# Mutations in a minibinder against a bacterial HAD family hydrolase

The target was a bacterial HAD family hydrolase.

Target sequence: MFGVIARDQSRAVMDTMSTDPAFWDAYWSHRPAYDRGDVTAAEYWRLVGWPPMVEQDVASWTEVDDEMVALLGSLHSAGRRLALLSNIPEDHARNFERLYPWLDLFEVRAFSCRIGHAKPSAEAFEWCRERLGDGEVLFVDDRVENVRAAEQAGMRGHHFTGIEGLRAVL

Starting binder: NDDDDDDDEKAYLVRKPFKDEDGNEKELSVLLIVRKKDGKLTARVYVAIFDEDGNVELDHEFIDDSEEVEKLRELMKKLQ

Computed backbone of the complex, before any changes:
Amino acid sequence: MFGVIARDQSRAVMDTMSTDPAFWDAYWSHRPAYDRGDVTAAEYWRLVGWPPMVEQDVASWTEVDDEMVALLGSLHSAGRRLALLSNIPEDHARNFERLYPWLDLFEVRAFSCRIGHAKPSAEAFEWCRERLGDGEVLFVDDRVENVRAAEQAGMRGHHFTGIEGLRAVL
Amino acid sequence: NDDDDDDDEKAYLVRKPFKDEDGNEKELSVLLIVRKKDGKLTARVYVAIFDEDGNVELDHEFIDDSEEVEKLRELMKKLQ
Repeated sequence: MFGVIARDQSRAVMDTMSTDPAFWDAYWSHRPAYDRGDVTAAEYWRLVGWPPMVEQDVASWTEVDDEMVALLGSLHSAGRRLALLSNIPEDHARNFERLYPWLDLFEVRAFSCRIGHAKPSAEAFEWCRERLGDGEVLFVDDRVENVRAAEQAGMRGHHFTGIEGLRAVL
Repeated sequence: NDDDDDDDEKAYLVRKPFKDEDGNEKELSVLLIVRKKDGKLTARVYVAIFDEDGNVELDHEFIDDSEEVEKLRELMKKLQ
């Protein structure tokens, strides 16, 4: 759900990291293992081949959409049960937990680095479903492949393209 | 001109090697992210200490005082 709540990676912070395409190729090619918790931050940056930039990387993904956070609060106040499934490395998850008390609105928080499975893997969705109990689950994601995978796991899918579209299906 | 900067975000980075009390090689990283909205400055400062193996201690703090943010921004510019 980061692409729904979290904003795009900060350009100002990315500019402090690198303008070299080789850096960004390495950054992204090793990201899936980092997201799954298969490697530590130190191991990830060694694989990338640049000096460690944990703080810059964490900071670059920190921005959230305040309107979405407000919507989550209103859904919770109306009695809706909330769960989070996020592809995220450990240092980023800890940063979010420090920054955002609204994470307590989610009764289930599935961080890929901690559960060992990432979207769109079936295991990630099954991990969540086992903990949500009975009832229909509406899964919301900005990436179509994740929505399809959730539907194959028996959830109702919504491809997020903006908050007004989401409000219409709630 | 200032109206055009209302949602501006700028980042300032300083990285400096140092030795700790025991003589171990470390690196300090300070990243300042300044945002301006409606003429007000806020900032978040990230402080990271890296050991020789790339392990990191990371902390950060939010600053909601425009005068303090401006002083810190000027300091970061001098240290770059």

All structures and changes in binding described here were computed, not measured.

## Step 1: H60A

H60A left predicted binding essentially unchanged from the parent (the best design so far, here the starting binder) and was not kept. On binder strand 4, His60 had hydrogen-bonded to target Asn95 and rested against Leu99; alanine only grazed Asn95 and Arg98. New contacts elsewhere, including a salt bridge from binder Arg44 to target Glu63, may have compensated.

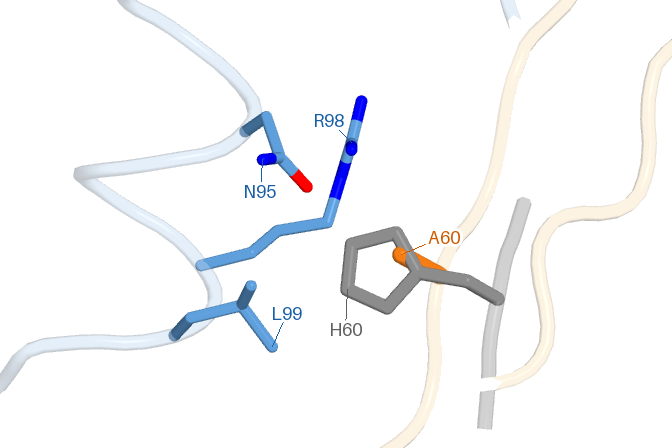
H60A near target Asn95, Arg98 and Leu99, with the old side chain gray, the new one orange and target residues blue. The close-ups each come from a single predicted structure, whose polar contacts are dashed; some don't hold up in repeat predictions, and the text doesn't count them.

## Step 2: F50V

F50V underperformed the parent in silico. Phe50, on strand 3, had covered target Pro52, Val54 and Glu55, whereas valine made no lasting contact, probably because it was too short to reach this patch.

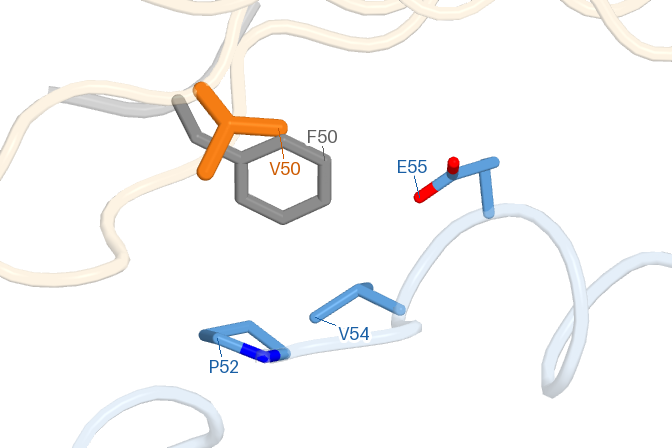
F50V beside target Pro52, Val54 and Glu55.

## Step 3: L58Y

L58Y ranked lower than the parent. On strand 4, tyrosine preserved leucine's packing against target Glu55 and Val58 and added a hydrogen bond to the Asp91 backbone. Losses elsewhere, including binder Arg15's salt bridge to target Glu55, may have outweighed that gain.

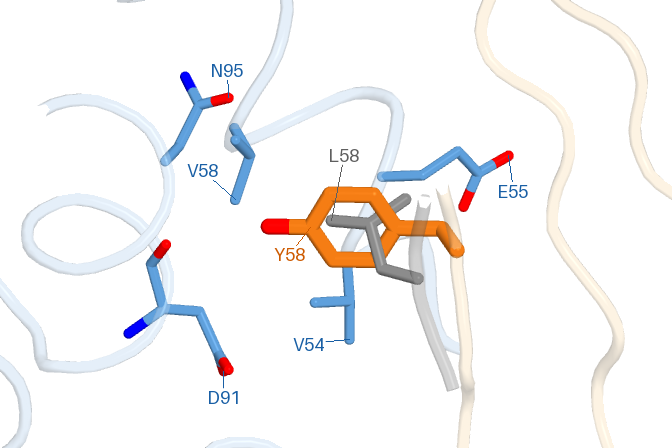
L58Y with target Glu55, Val58 and Asp91.

## Step 4: D53A

D53A ranked about level with the parent, which was retained. Binder Asp53, in a loop, had only brushed target Ala42. Alanine hydrogen-bonded to target Arg46 through its backbone, an interaction requiring no particular side chain.

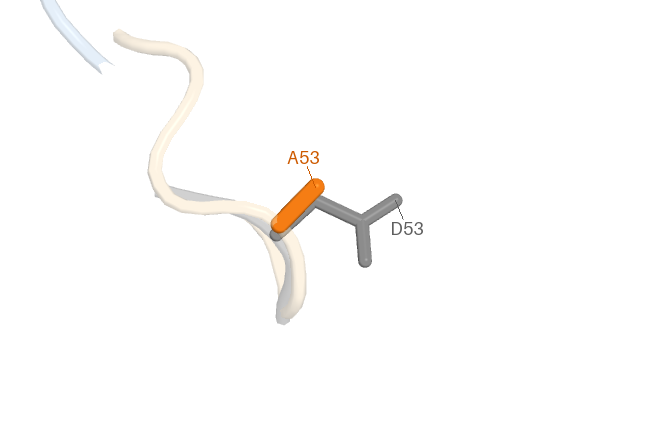
D53A, with no target residue near enough to draw.

## Step 5: A48Y

The calculation strongly disfavored A48Y. Ala48, on strand 3, had sat against target Glu55, and the variant could not be placed reliably on the target. The space there was probably too tight for a ring.

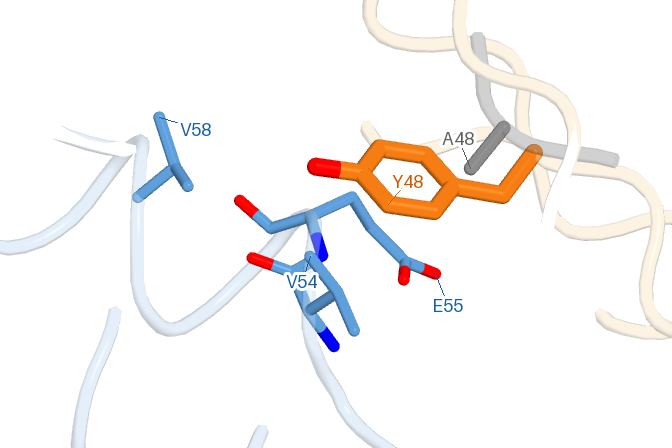
A48Y near target Val54, Glu55 and Val58.

## Step 6: L58K

Predicted binding was greatly reduced by L58K. No dependable complex emerged, so the cause remained uncertain, but a charged lysine may be a poor replacement where binder Leu58 had met the nonpolar target Val58.

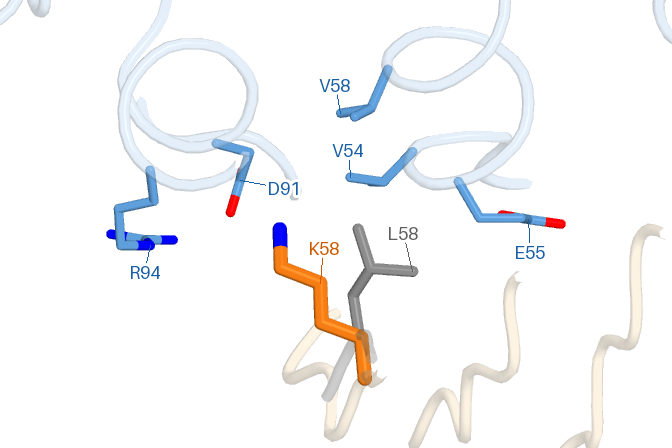
L58K overlaid on the parent's pose, near target Glu55, Val58 and Arg94.

## Step 7: E9V/A48K/F50D/H60R

E9V/A48K/F50D/H60R ranked far below the parent, and its binding mode was unresolved. It replaced binder Glu9 and His60, which had hydrogen-bonded to target Ser10 and Asn95 respectively, and put charges at binder packing positions 48 and 50. No single mutation could be blamed.

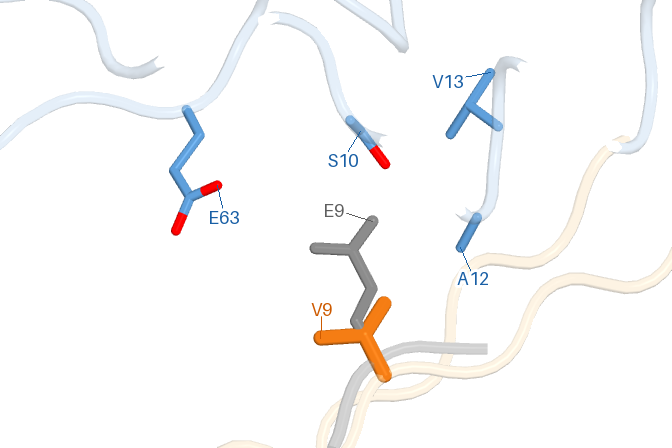
E9V overlaid on the parent's pose, near target Ser10, Ala12 and Glu63.

## Step 8: A48R

A48R underperformed by a wide margin in silico. Although arginine could in principle pair with target Glu55, no convincing complex was predicted. As with tyrosine, excess bulk at binder position 48 was the likely problem.

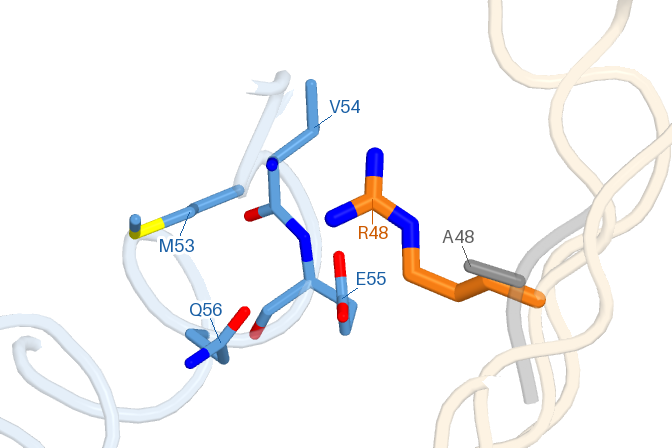
A48R overlaid on the parent's pose, beside target Val54, Glu55 and Gln56.

## Step 9: L13V

L13V outperformed the parent in silico and replaced it. On strand 1, leucine had contacted target Thr16 and Gln56; valine retained only Thr16, and binder Ser29 lost its packing against target Glu55. The contacts did not explain the gain, though valine's preference for β-strands may have contributed.

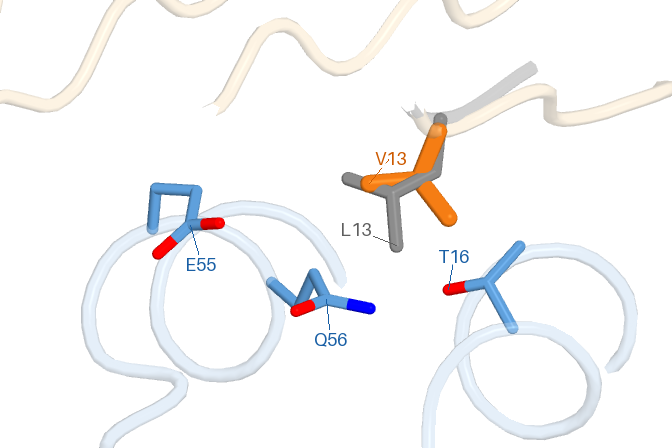
L13V with target Thr16, Glu55 and Gln56.

## Step 10: F62P

Predicted binding was about the same with F62P, which was not carried forward. Neither residue at this strand 4 position engaged the target consistently, perhaps explaining why even proline, usually disruptive in strands, was tolerated.

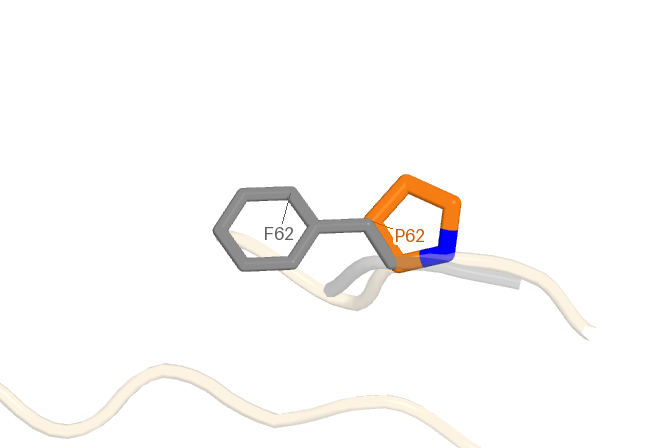
F62P, with no target residue within drawing range.

## Step 11: A11W/V13Y/S29K/I33Y

A11W/V13Y/S29K/I33Y was heavily disfavored by the calculation and gave no reliable placement. In the parent, binder Ala11, Val13 and Ile33 had fitted against the target helix bearing Ala12, Val13 and Thr16, while binder Ser29 hydrogen-bonded to target Glu55. Enlarging them all may have crowded strands 1 and 2 off the target.

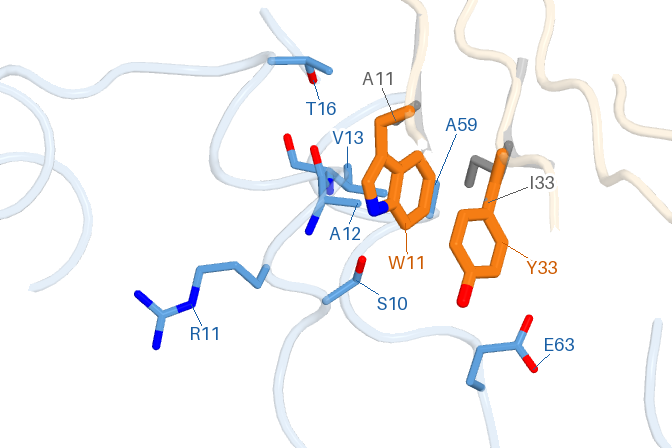
A11W and I33Y overlaid on the parent's pose, near target Ala12, Val13 and Thr16.

## Step 12: R35S

R35S reduced predicted binding. Arg35, on strand 2, had made only marginal contact with target Glu63, and serine made no persistent contact. Attraction between opposite charges may have mattered even without a close pairing.

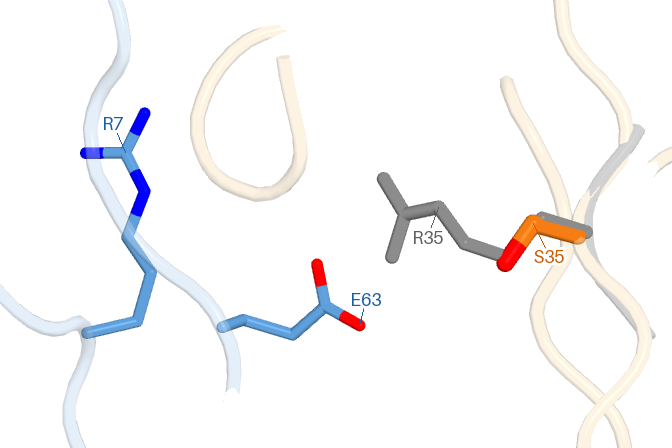
R35S near target Arg7 and Glu63.

## Step 13: F50Y

The calculation favored F50Y, and it joined L13V in the parent. Tyrosine maintained the ring's packing against target Pro52, Val54 and Glu55, and added hydrogen bonds to Glu55 and the backbone of Pro52 and Val54. Its hydroxyl apparently supplied polar pairing that phenylalanine could not.

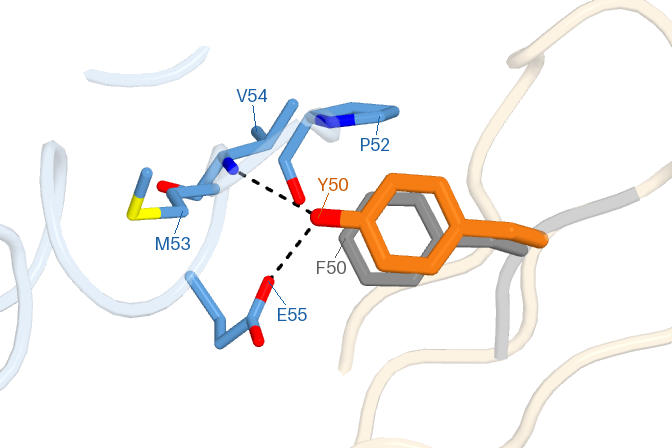
F50Y beside target Pro52, Val54 and Glu55.

## Step 14: A11V/V13A/Y46L/D59Y

A11V/V13A/Y46L/D59Y ranked much lower than the parent. Binder Val11 newly reached target Thr16, and binder Leu46 added target Glu55 and Val58. However, binder Ala13 lost hold of target Thr16 and Gln56, both contacted in this parent, and binder Tyr59 gave up the salt bridge to target Arg98. These losses plausibly dominated, although none was tested alone.

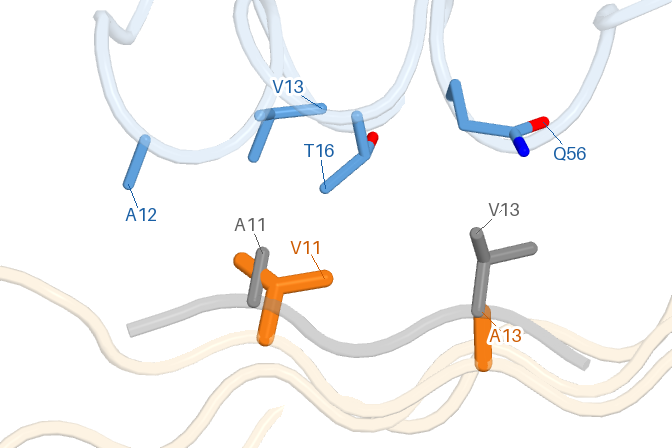
A11V and V13A with target Ala12, Val13, Thr16 and Gln56.

## Step 15: D38N/G54M/L58W/H60T

Predicted binding improved with D38N/G54M/L58W/H60T, and all four mutations entered the parent. On strand 4, binder Met54 lay against target Ala42, Trp45, Arg46 and Pro52, where glycine had only skimmed Ala42. Binder Trp58 kept target Glu55 and Val58, reached Asn95 and hydrogen-bonded to Asp91.

Binder Thr60 lost histidine's hydrogen bonds and packing around target Asn95, Arg98 and Leu99, while binder loop residue 38 remained off the interface. The added packing may have driven the gain, but individual effects were not separated.

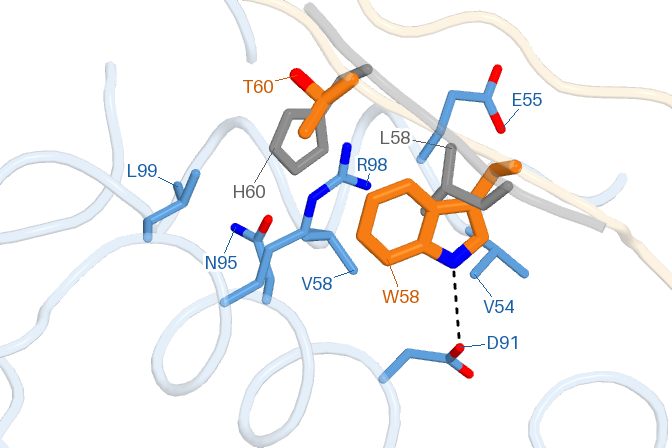
L58W and H60T near target Val58, Asp91, Asn95 and Arg98.

## Step 16: N55L

N55L was disfavored by the calculation. On strand 4, asparagine had lightly touched target Ala42, whereas leucine leaned on target Val54. Meanwhile, binder Met54 lost target Trp45 and Arg46, and binder Asp53 lost its backbone hydrogen bond to Arg46, suggesting that the new contact came at its neighbors' expense.

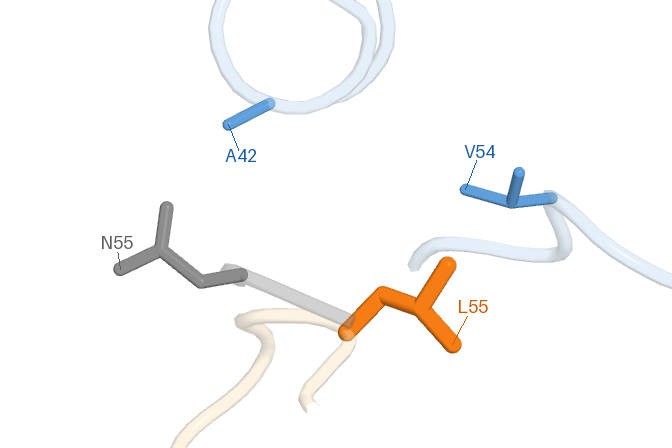
N55L with target Ala42 and Val54.

## Step 17: A11D/R35F/Y46F/A48M

A11D/R35F/Y46F/A48M sharply reduced predicted binding and yielded no trustworthy complex. Binder Arg35 had by now formed a salt bridge with target Glu63, and binder Tyr46 hydrogen-bonded to target Thr62; phenylalanine's side chain can do neither. A charge beside target Ala12 and Val13, or bulk at binder position 48, could also have contributed.

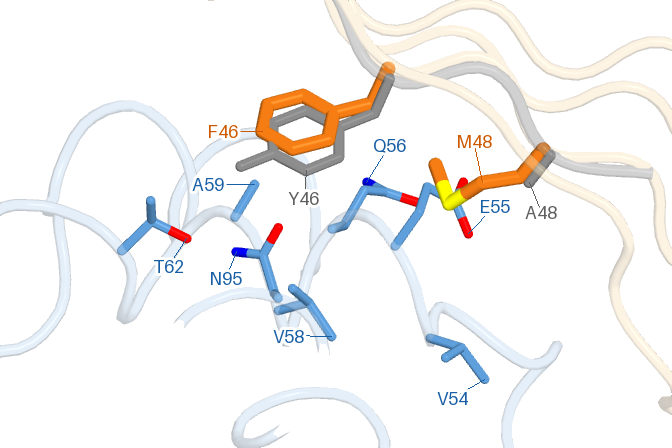
Y46F and A48M overlaid on the parent's pose, near target Glu55, Ala59 and Thr62.

## Step 18: N55K

N55K performed on a par with the parent in silico and was not adopted. Like asparagine, lysine scarcely reached target Ala42. Unlike leucine, it left binder Met54's contacts intact, which may explain its neutrality.

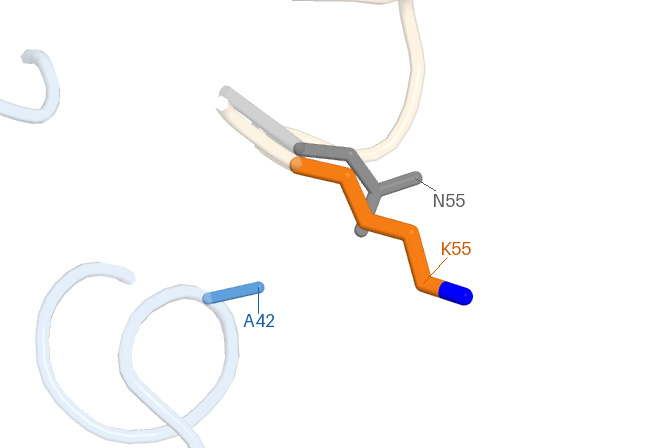
N55K near target Ala42.

## Final design

The best design came from step 15, carried L13V/D38N/F50Y/G54M/L58W/H60T, and far outperformed the starting binder in silico, with a confidently modelled interface.

Final sequence: NDDDDDDDEKAYVVRKPFKDEDGNEKELSVLLIVRKKNGKLTARVYVAIYDEDMNVEWDTEFIDDSEEVEKLRELMKKLQ

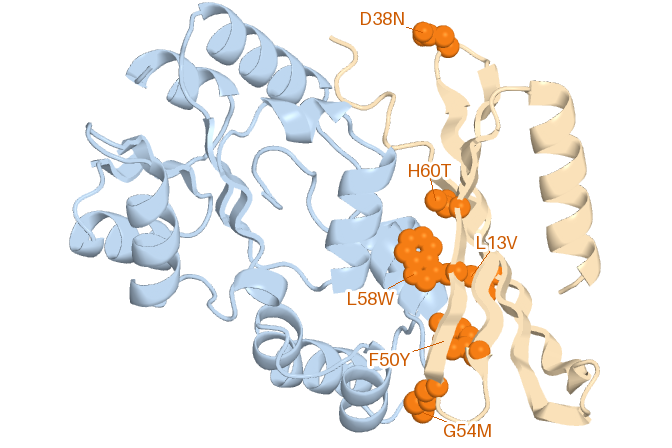
The final complex, with the target pale blue, the binder pale orange and side chains differing from the start as orange spheres.

## What the predictions favor

The predictions favored a β-sheet fitted closely over target Pro52 to Glu63. This called for a small residue at binder position 48 and an aromatic ring at 50, with tyrosine the best tried. Opposite target Ala12, Val13 and Thr16, the favored binder had compact nonpolar residues: Ala11, Val13 and Ile33. Binder Met54 and Trp58 extended the packing toward target Trp45 and Asn95, although they were favored only as part of a group.

Polar contacts completed the modelled interface. Binder Arg35 and Asp59 paired with target Glu63 and Arg98, and binder Arg15, Ser29 and Tyr46 hydrogen-bonded to target Gln56, Glu55 and Thr62, respectively. Of these, only Arg35 was tested alone. Binder positions 53, 60 and 62 tolerated the single mutations tried.

The calculations argued against bulk at binder position 48, removing the ring at 50 or the charge at 35, lysine or tyrosine at 58, leucine at 55, and enlarging several interface residues on strands 1 and 2 at once.